A tyrosine sits in the last strand of the target, a TOBE domain-containing protein from Aggregatibacter actinomycetemcomitans, three residues before its terminal glutamate. The starting binder, an antibody Fv, reaches it with CDR-H3. All structures and binding outcomes here come from computer prediction, not from experiment.

Target: MFNFIGLSNQLNVNLSAQGVTIDHCEGVFNIQPMPPAELLVQGKALLASRPSEIEFVNQGGIPGIVKRRSYLGEVIDYSVHIGDQELRVQKGRRDPLLNEGESCQIQFTKLHWYPAE

Starting design: VH: QVQLVQSGAEVKKPGASVKVSCRASGYTYGNNKISWVRQAPGQGLEWMGWIGLITGHPDYSQKLQGRVTMTTDTSTNTVYMELRTLQSDDTAVYYCARLIRWIDEDEHLRSSFVWGQGTTVTVSS VL: DVVMTQSPLSLPVTLGQPASISCRSSQSLLLSYGINYLNWFQQGPGQSPRRLIYKGSDRDSGVPDRFSGSGSGTDFTLKISRVEAEDVGVYYCMQDLQKPLTFGGGTKVEIK

Computed backbone of the complex, before any changes:
Amino acid sequence: MFNFIGLSNQLNVNLSAQGVTIDHCEGVFNIQPMPPAELLVQGKALLASRPSEIEFVNQGGIPGIVKRRSYLGEVIDYSVHIGDQELRVQKGRRDPLLNEGESCQIQFTKLHWYPAE
Amino acid sequence: QVQLVQSGAEVKKPGASVKVSCRASGYTYGNNKISWVRQAPGQGLEWMGWIGLITGHPDYSQKLQGRVTMTTDTSTNTVYMELRTLQSDDTAVYYCARLIRWIDEDEHLRSSFVWGQGTTVTVSS
Amino acid sequence: DVVMTQSPLSLPVTLGQPASISCRSSQSLLLSYGINYLNWFQQGPGQSPRRLIYKGSDRDSGVPDRFSGSGSGTDFTLKISRVEAEDVGVYYCMQDLQKPLTFGGGTKVEIK
């Protein structure tokens, strides 16, 4: 019914003229596509993303820490902590493997902007 | 598939404490918070506070500040709510509740609100 | 604290007829972009509450379209276009704009 398909990451972010910031996470990020102008005025937003629409990158990403790694058949499911928030990242078995406790950087290949809660 | 299962009913005397558990099954995901809400017999709903499943950071209602402690056990996906110095007006059904969101096949953000089954706490002398 | 006032407290209805429940907040729940931080919950006899409406007018997943929310700012309405037997229970509005989260006093819907 609504089990594993369609569930999304939800990341609370702050918005300013300088870019995106995340509580308890160092840095100011340029996340594309830019949020709608209405959300920039609000100064806060919700970023939603599917676990399969996130990549690990070597630089220029949002810093995080791999907290758990689980094998789900052909998919490796990572629990990644960004500040005090959690994202799930799913990669294939042929992608580079990250270990629990390892620092990482992430980048969204697809995302959705929503008003803050 | 997402369920919140709470611990069983409790009978307590005034001055005692109660600790109610709320276990999330299915999966825990993202920046989830678990709210605690209570309902005295024949009364409406009263928000007690919330706690982040991942962060373990609680926020309590001012009315209950000092008497309530919420904690998490991430290894079991369980949240605990402890209410101390119980009085007869703490007799209530205690619920945990959380919000679930997903992106559907049409790229729309959907949501649902899930409540635990409730835990009856009776405080009597 | 934001005070939430519901009316009526009791609402006897005839099956198949419309029902309307009012909720008023002591301060505006409207923020920029037209978002109202107002929820409606339904609690059937002996059951846990379930959310019907959020953001003042958006139906939660699985909620029948006979339920609709309207209003803005301080005045909100929940309507049931045609009451069915399973709609019996107590309905609560709740604001989630600021802590503490506060509920209305409830409206008991009964079939007469």

Numbering runs sequentially along each chain rather than by an antibody scheme. Binder residues are marked VH or VL, and unmarked residues are the target's. Each variant is built on, and compared with, the best design so far.

## Variant 1

Problem: VH Thr55 in CDR-H2 rests against Asp84, while VH Leu99 in CDR-H3 only brushes Glu117. Do VH T55G and L99K gain or lose predicted affinity?

Solution: They gain, and both are kept. VH Lys99 forms a salt bridge with Glu117. VH Gly55 hardly reaches Asp84, but VH Asn32 and His57 now hydrogen-bond to that residue. Added charge pairing and extra room may both help.

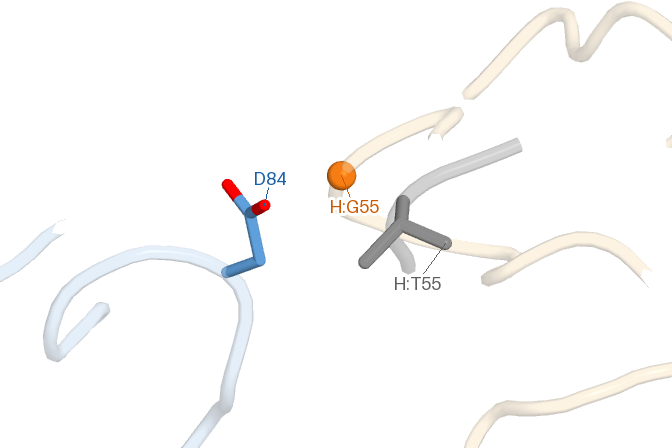
VH T55G beside Asp84, with the old side chain gray, the new one orange and target residues blue. Here and below, any dashes link polar atoms that lie close in one sampled model; some don't hold up in repeat predictions, and the text doesn't count them.

## Variant 2

Problem: VH Glu107 in CDR-H3 hydrogen-bonds to His112 and, through its backbone, to Tyr114. VH Phe113 and VL Asp96 make no lasting contact. Are VH E107G, VH F113E and VL D96S a predicted upgrade?

Solution: Yes, and all three carry forward. VH Gly107 keeps the backbone bond, and CDR-L1 gains contacts with Glu38 and Gln42. The other two positions stay out of contact, and the bonds from VH Asn32 and Lys99 lapse, so the contacts do not clearly explain the gain.

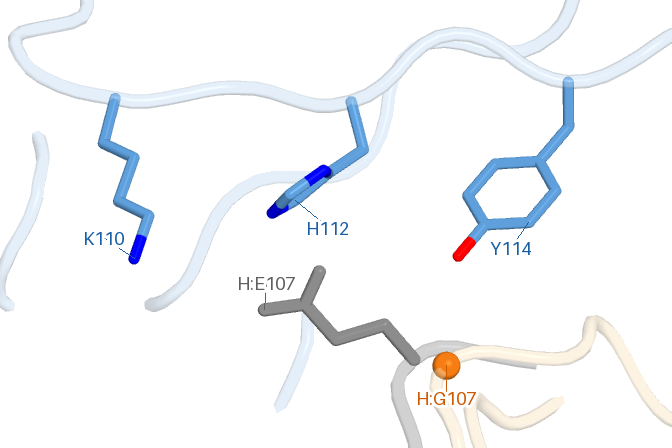
VH E107G near Lys110, His112 and Tyr114.

## Variant 3

Problem: In CDR-H3, VH Ile103 lies against Ser8, Ala48 and Tyr114, and VH Leu109 against Leu46 and Tyr114. VL Ser32 hydrogen-bonds to the Glu38 backbone. Claim: VH I103T, VH L109E and VL S32D leave predicted binding about equal. True or false?

Solution: False; it is far worse, and the variant is dropped. No reliable pose emerges. Polar groups probably suit the nonpolar patch around Tyr114 poorly, and VL Asp32 may repel Glu38.

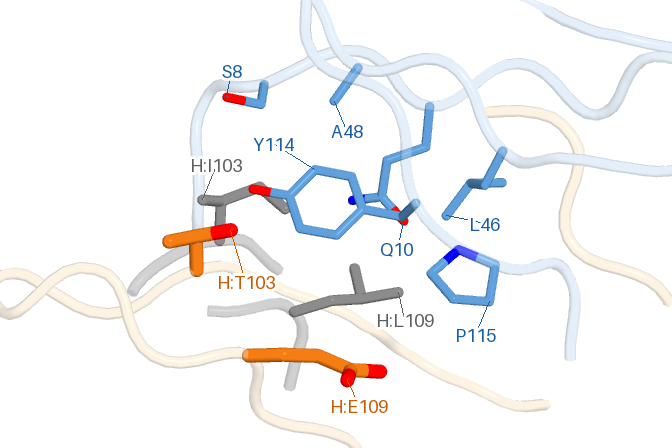
VH I103T and L109E laid onto the earlier pose, near Ser8, Leu46, Ala48 and Tyr114.

## Variant 4

Problem: VH His57 in CDR-H2 touches His24 and hydrogen-bonds to Asp84. VL Tyr33 in CDR-L1 lies against Glu38, Leu39 and Pro115. Do VH H57Y and VL Y33F raise or lower predicted affinity?

Solution: Neither; it is about unchanged, and they are not kept. Both new rings keep the same neighbours, which may offset losing the Asp84 bond and two nearby CDR-L1 contacts.

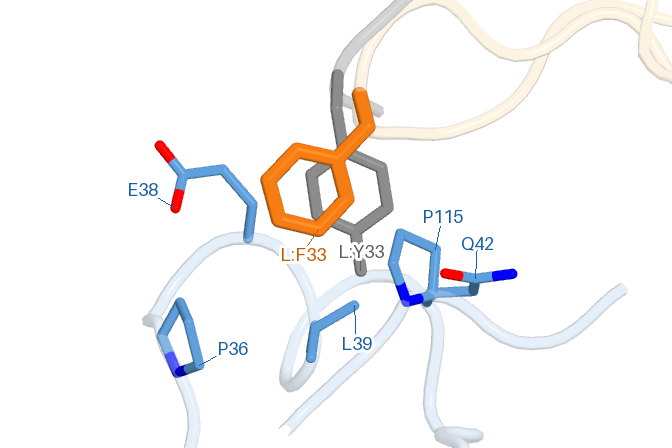
VL Y33F near Glu38, Leu39 and Pro115.

## Variant 5

Problem: VH Gly55 only grazes Asp84. Is VH G55F, together with the same VH H57Y and VL Y33F, a predicted upgrade?

Solution: No, a downgrade, so it is set aside. Comparison with variant 4 points to VH Phe55. It presses on Asp84 while VH Tyr57 loses touch with that residue, suggesting that bulk here crowds the loop.

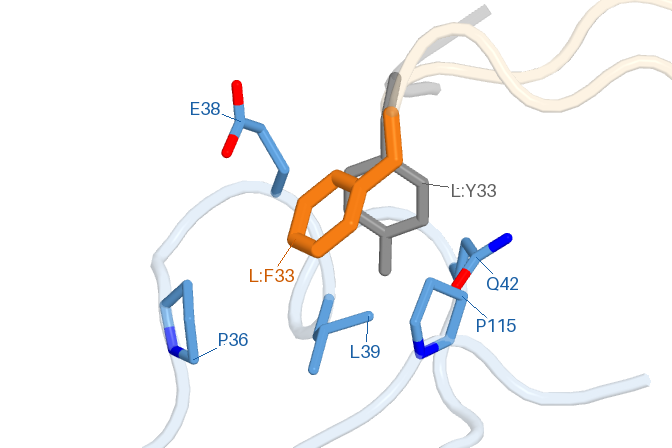
VL Y33F near Pro36, Glu38, Leu39 and Pro115.

## Variant 6

Problem: VH Gly55 sits at the edge of Asp84, and VH Lys99 lies against Glu117. Claim: VH G55T and K99R leave predicted binding about equal. True or false?

Solution: False; it is worse, and neither is kept. VH Arg99 pairs with Glu117, but VH Arg101 loses its own salt bridge there. VH Thr55 touches Asp84 and VH His57 loses its bond to it, again consistent with crowding.

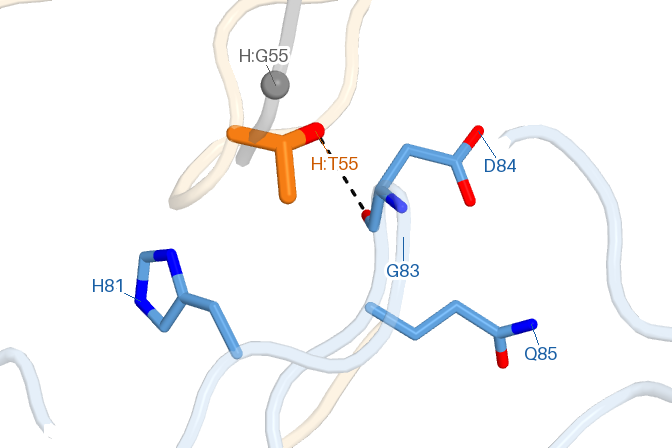
VH G55T near His81, Gly83, Asp84 and Gln85.

## Variant 7

Problem: Neither VH Leu53 in CDR-H2 nor VH Asp106 in CDR-H3 holds a steady contact. Do VH L53R and D106S gain or lose predicted affinity?

Solution: They gain, and both are kept. VH Arg53 forms a salt bridge with Glu86, the likeliest cause, while VH Ser106 stays out of contact. The pose shifts, letting VH Asn31 bond to the backbones of Gln10 and Glu86 at the cost of some CDR-L1 contacts.

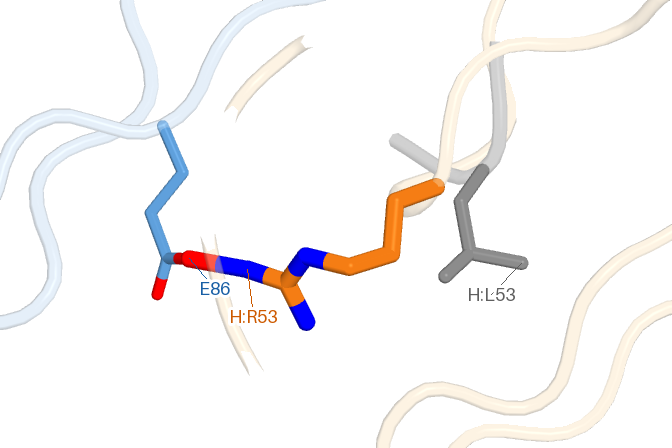
VH L53R beside Glu86.

## Variant 8

Problem: VH Asn31 in CDR-H1 makes those two bonds. In CDR-H3, VH Arg101 bonds to Gln10 and Asn12 and touches Leu46, and VH Ser111 bonds to Glu117. Are VH N31M, R101S and S111N a predicted upgrade?

Solution: No, a large downgrade, and all are discarded. The pose moves, and of these contacts only the backbone bond from VH position 101 to Gln10 holds. Methionine lacks asparagine's amide and serine lacks arginine's reach, which probably unravels this polar network.

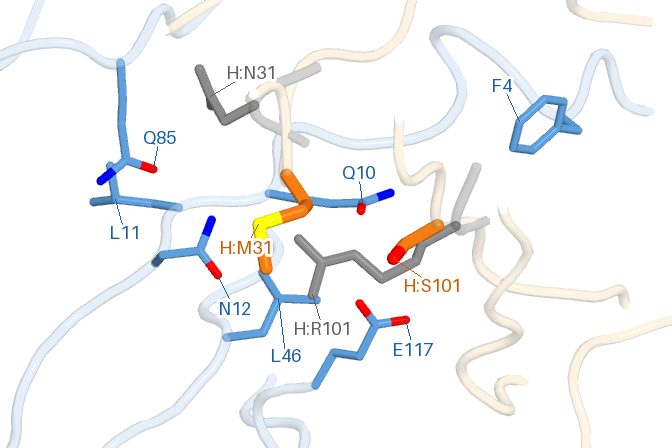
VH N31M and R101S near Gln10, Asn12, Leu46 and Gln85.

## Variant 9

Problem: VH Tyr27 in CDR-H1 has no stable contact, VH Gly56 in CDR-H2 skims Asp84, and VH Leu109 covers Leu46 and Tyr114. Claim: VH Y27H, G56D and L109P leave predicted binding about equal. True or false?

Solution: False; it is worse, and none is kept. VH Pro109 misses Leu46, and the bonds from VH Gly107 to Tyr114 and VH His57 to Asp84 vanish, although VH Lys33 gains a salt bridge with Asp84. Proline may distort CDR-H3, and VH Asp56 may repel Asp84.

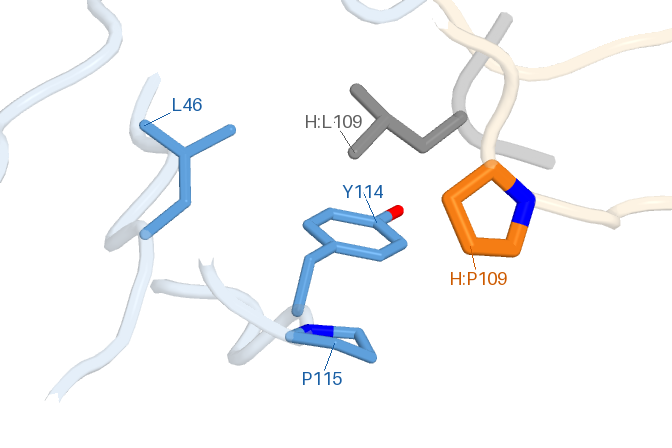
VH L109P near Leu46, Tyr114 and Pro115.

## Variant 10

Problem: VH Gly26 in CDR-H1 has no regular contact. VL Tyr33 now lies against Val41 and Gln42, and framework residue VL Tyr54 against Glu117. Do VH G26A, VL Y33K and VL Y54F raise or lower predicted affinity?

Solution: They raise it, and all carry forward. VL Lys33 keeps the Val41 contact and VL Phe54 the Glu117 contact. VH Ala26 makes none, but its neighbour VH Tyr27 now hydrogen-bonds to Glu86 and Arg88, so alanine may steady that loop.

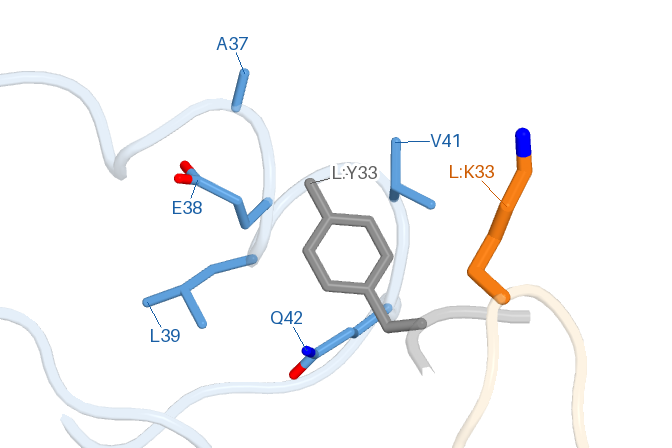
VL Y33K near Glu38, Val41 and Gln42.

## Variant 11

Problem: VH His57 bonds to His24 and Asp84, VH Ile103 rests on Tyr114, and VH Ser111 bonds to Glu117. Are VH H57I, I103F and S111P a predicted upgrade?

Solution: No, a downgrade, and they are dropped. VH Phe103 still meets Tyr114, but VH Ile57 loses contact and VH Pro111 scarcely reaches Glu117. CDR-H3 also loses backbone bonds to Gln10 and Tyr114. Fewer hydrogen bonds probably explain the decline.

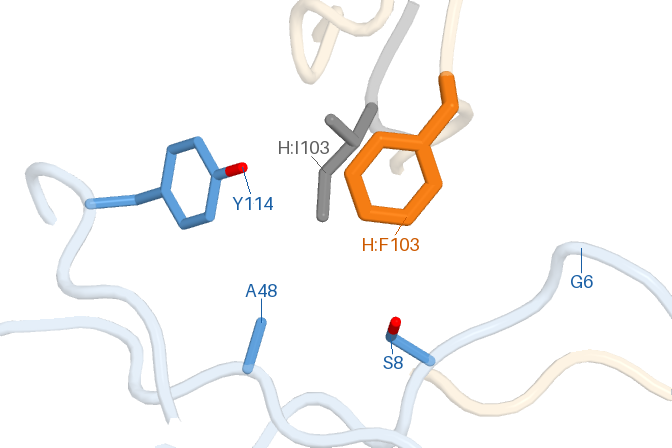
VH I103F near Ser8, Ala48 and Tyr114.

## Variant 12

Problem: VH Tyr29 in CDR-H1 nestles against Gly6 through Asn9, Pro51 and Arg88, while VH Leu109 spans Leu46 and Tyr114. Claim: VH Y29D and L109F leave predicted binding about equal. True or false?

Solution: False; it is worse, and neither is kept. VH Asp29 seems too small to replace the ring and makes only glancing contacts. VH Phe109 keeps both partners, but the bonds from VH Gly107 to Tyr114 and VH Tyr27 to Glu86 disappear.

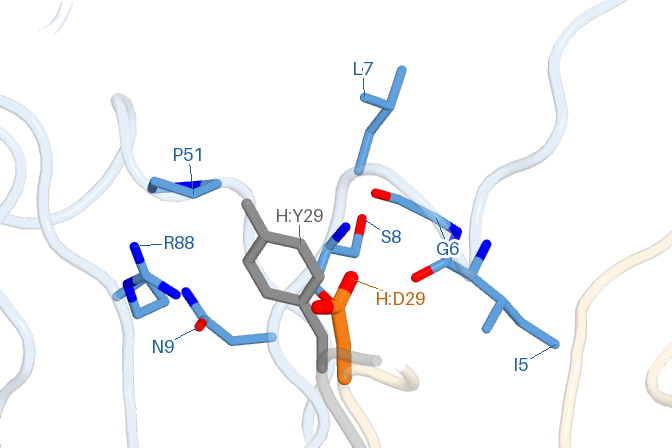
VH Y29D near Gly6, Leu7, Ser8, Asn9, Pro51 and Arg88.

## Variant 13

Problem: VH Arg53 pairs with Glu86, and VL Phe54 lies against Glu117. Do VH R53S and VL F54Y gain or lose predicted affinity?

Solution: They lose, and are set aside. VL Tyr54 keeps the Glu117 contact, but VH Ser53 cannot reach Glu86, and VH Tyr27 releases Arg88. The missing salt bridge is the likelier cause, in line with variant 7.

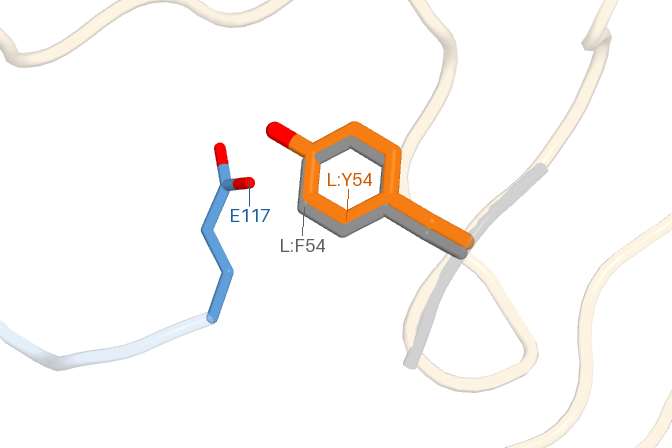
VL F54Y beside Glu117.

## Variant 14

Problem: VH Gly56 skims Asp84, VL Lys33 touches Val41, and VL Phe54 rests on Glu117. Are VH G56E, VL K33N and VL F54S a predicted upgrade?

Solution: No, a large downgrade, and none is kept. VL Asn33 bonds to the Gln42 backbone, but VL Ser54 barely meets Glu117. As in variant 9, an acid at VH position 56 accompanies the loss of VH His57's bonds to Asp84, which suggests repulsion.

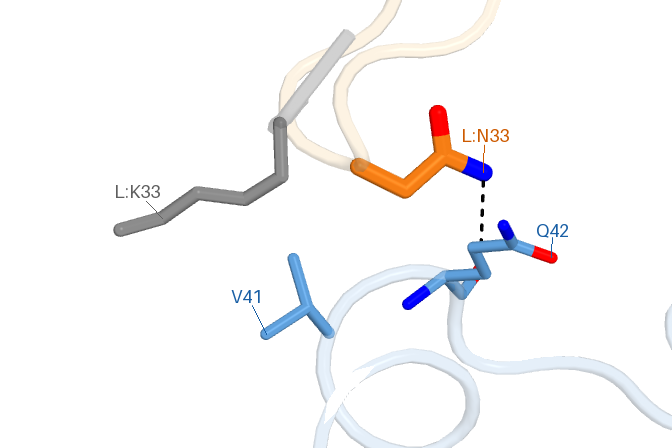
VL K33N near Val41 and Gln42, with the old binder laid onto the new pose.

## What the predictions favor

Variant 10 is the best design overall, with a confidently modelled interface and far better predicted binding than the start. It carries VH G26A, L53R, T55G, L99K, D106S, E107G and F113E, plus VL Y33K, Y54F and D96S.

Final design: VH: QVQLVQSGAEVKKPGASVKVSCRASAYTYGNNKISWVRQAPGQGLEWMGWIGRIGGHPDYSQKLQGRVTMTTDTSTNTVYMELRTLQSDDTAVYYCARKIRWIDESGHLRSSEVWGQGTTVTVSS VL: DVVMTQSPLSLPVTLGQPASISCRSSQSLLLSKGINYLNWFQQGPGQSPRRLIFKGSDRDSGVPDRFSGSGSGTDFTLKISRVEAEDVGVYYCMQSLQKPLTFGGGTKVEIK

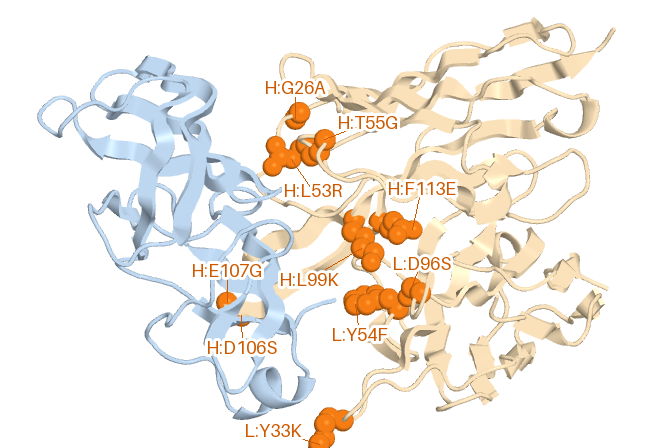
The final complex, with the target pale blue, the binder pale orange and side chains that differ from the start as orange spheres.

Most changes come in groups, so individual preferences are inferences. The predictions favor nonpolar side chains at VH 103 and 109 over Tyr114 and Leu46, and an aromatic ring at VH 29 against the target's N-terminal loop. They favor positive partners for the target's acids: VH Arg53 for Glu86, and VH Lys99 and VL Arg51 for Glu117, with a ring at VL 54 alongside. Hydrogen bonds from VH Tyr27, Asn31, His57, Arg101 and Ser111 complete the interface, with glycines at VH 55 and 56 leaving room beside Asp84.

They disfavor bulk at VH 55, acids at VH 56, polar groups on the Tyr114 patch, prolines at VH 109 and 111, and shorter side chains at VH 29, 53 and 101.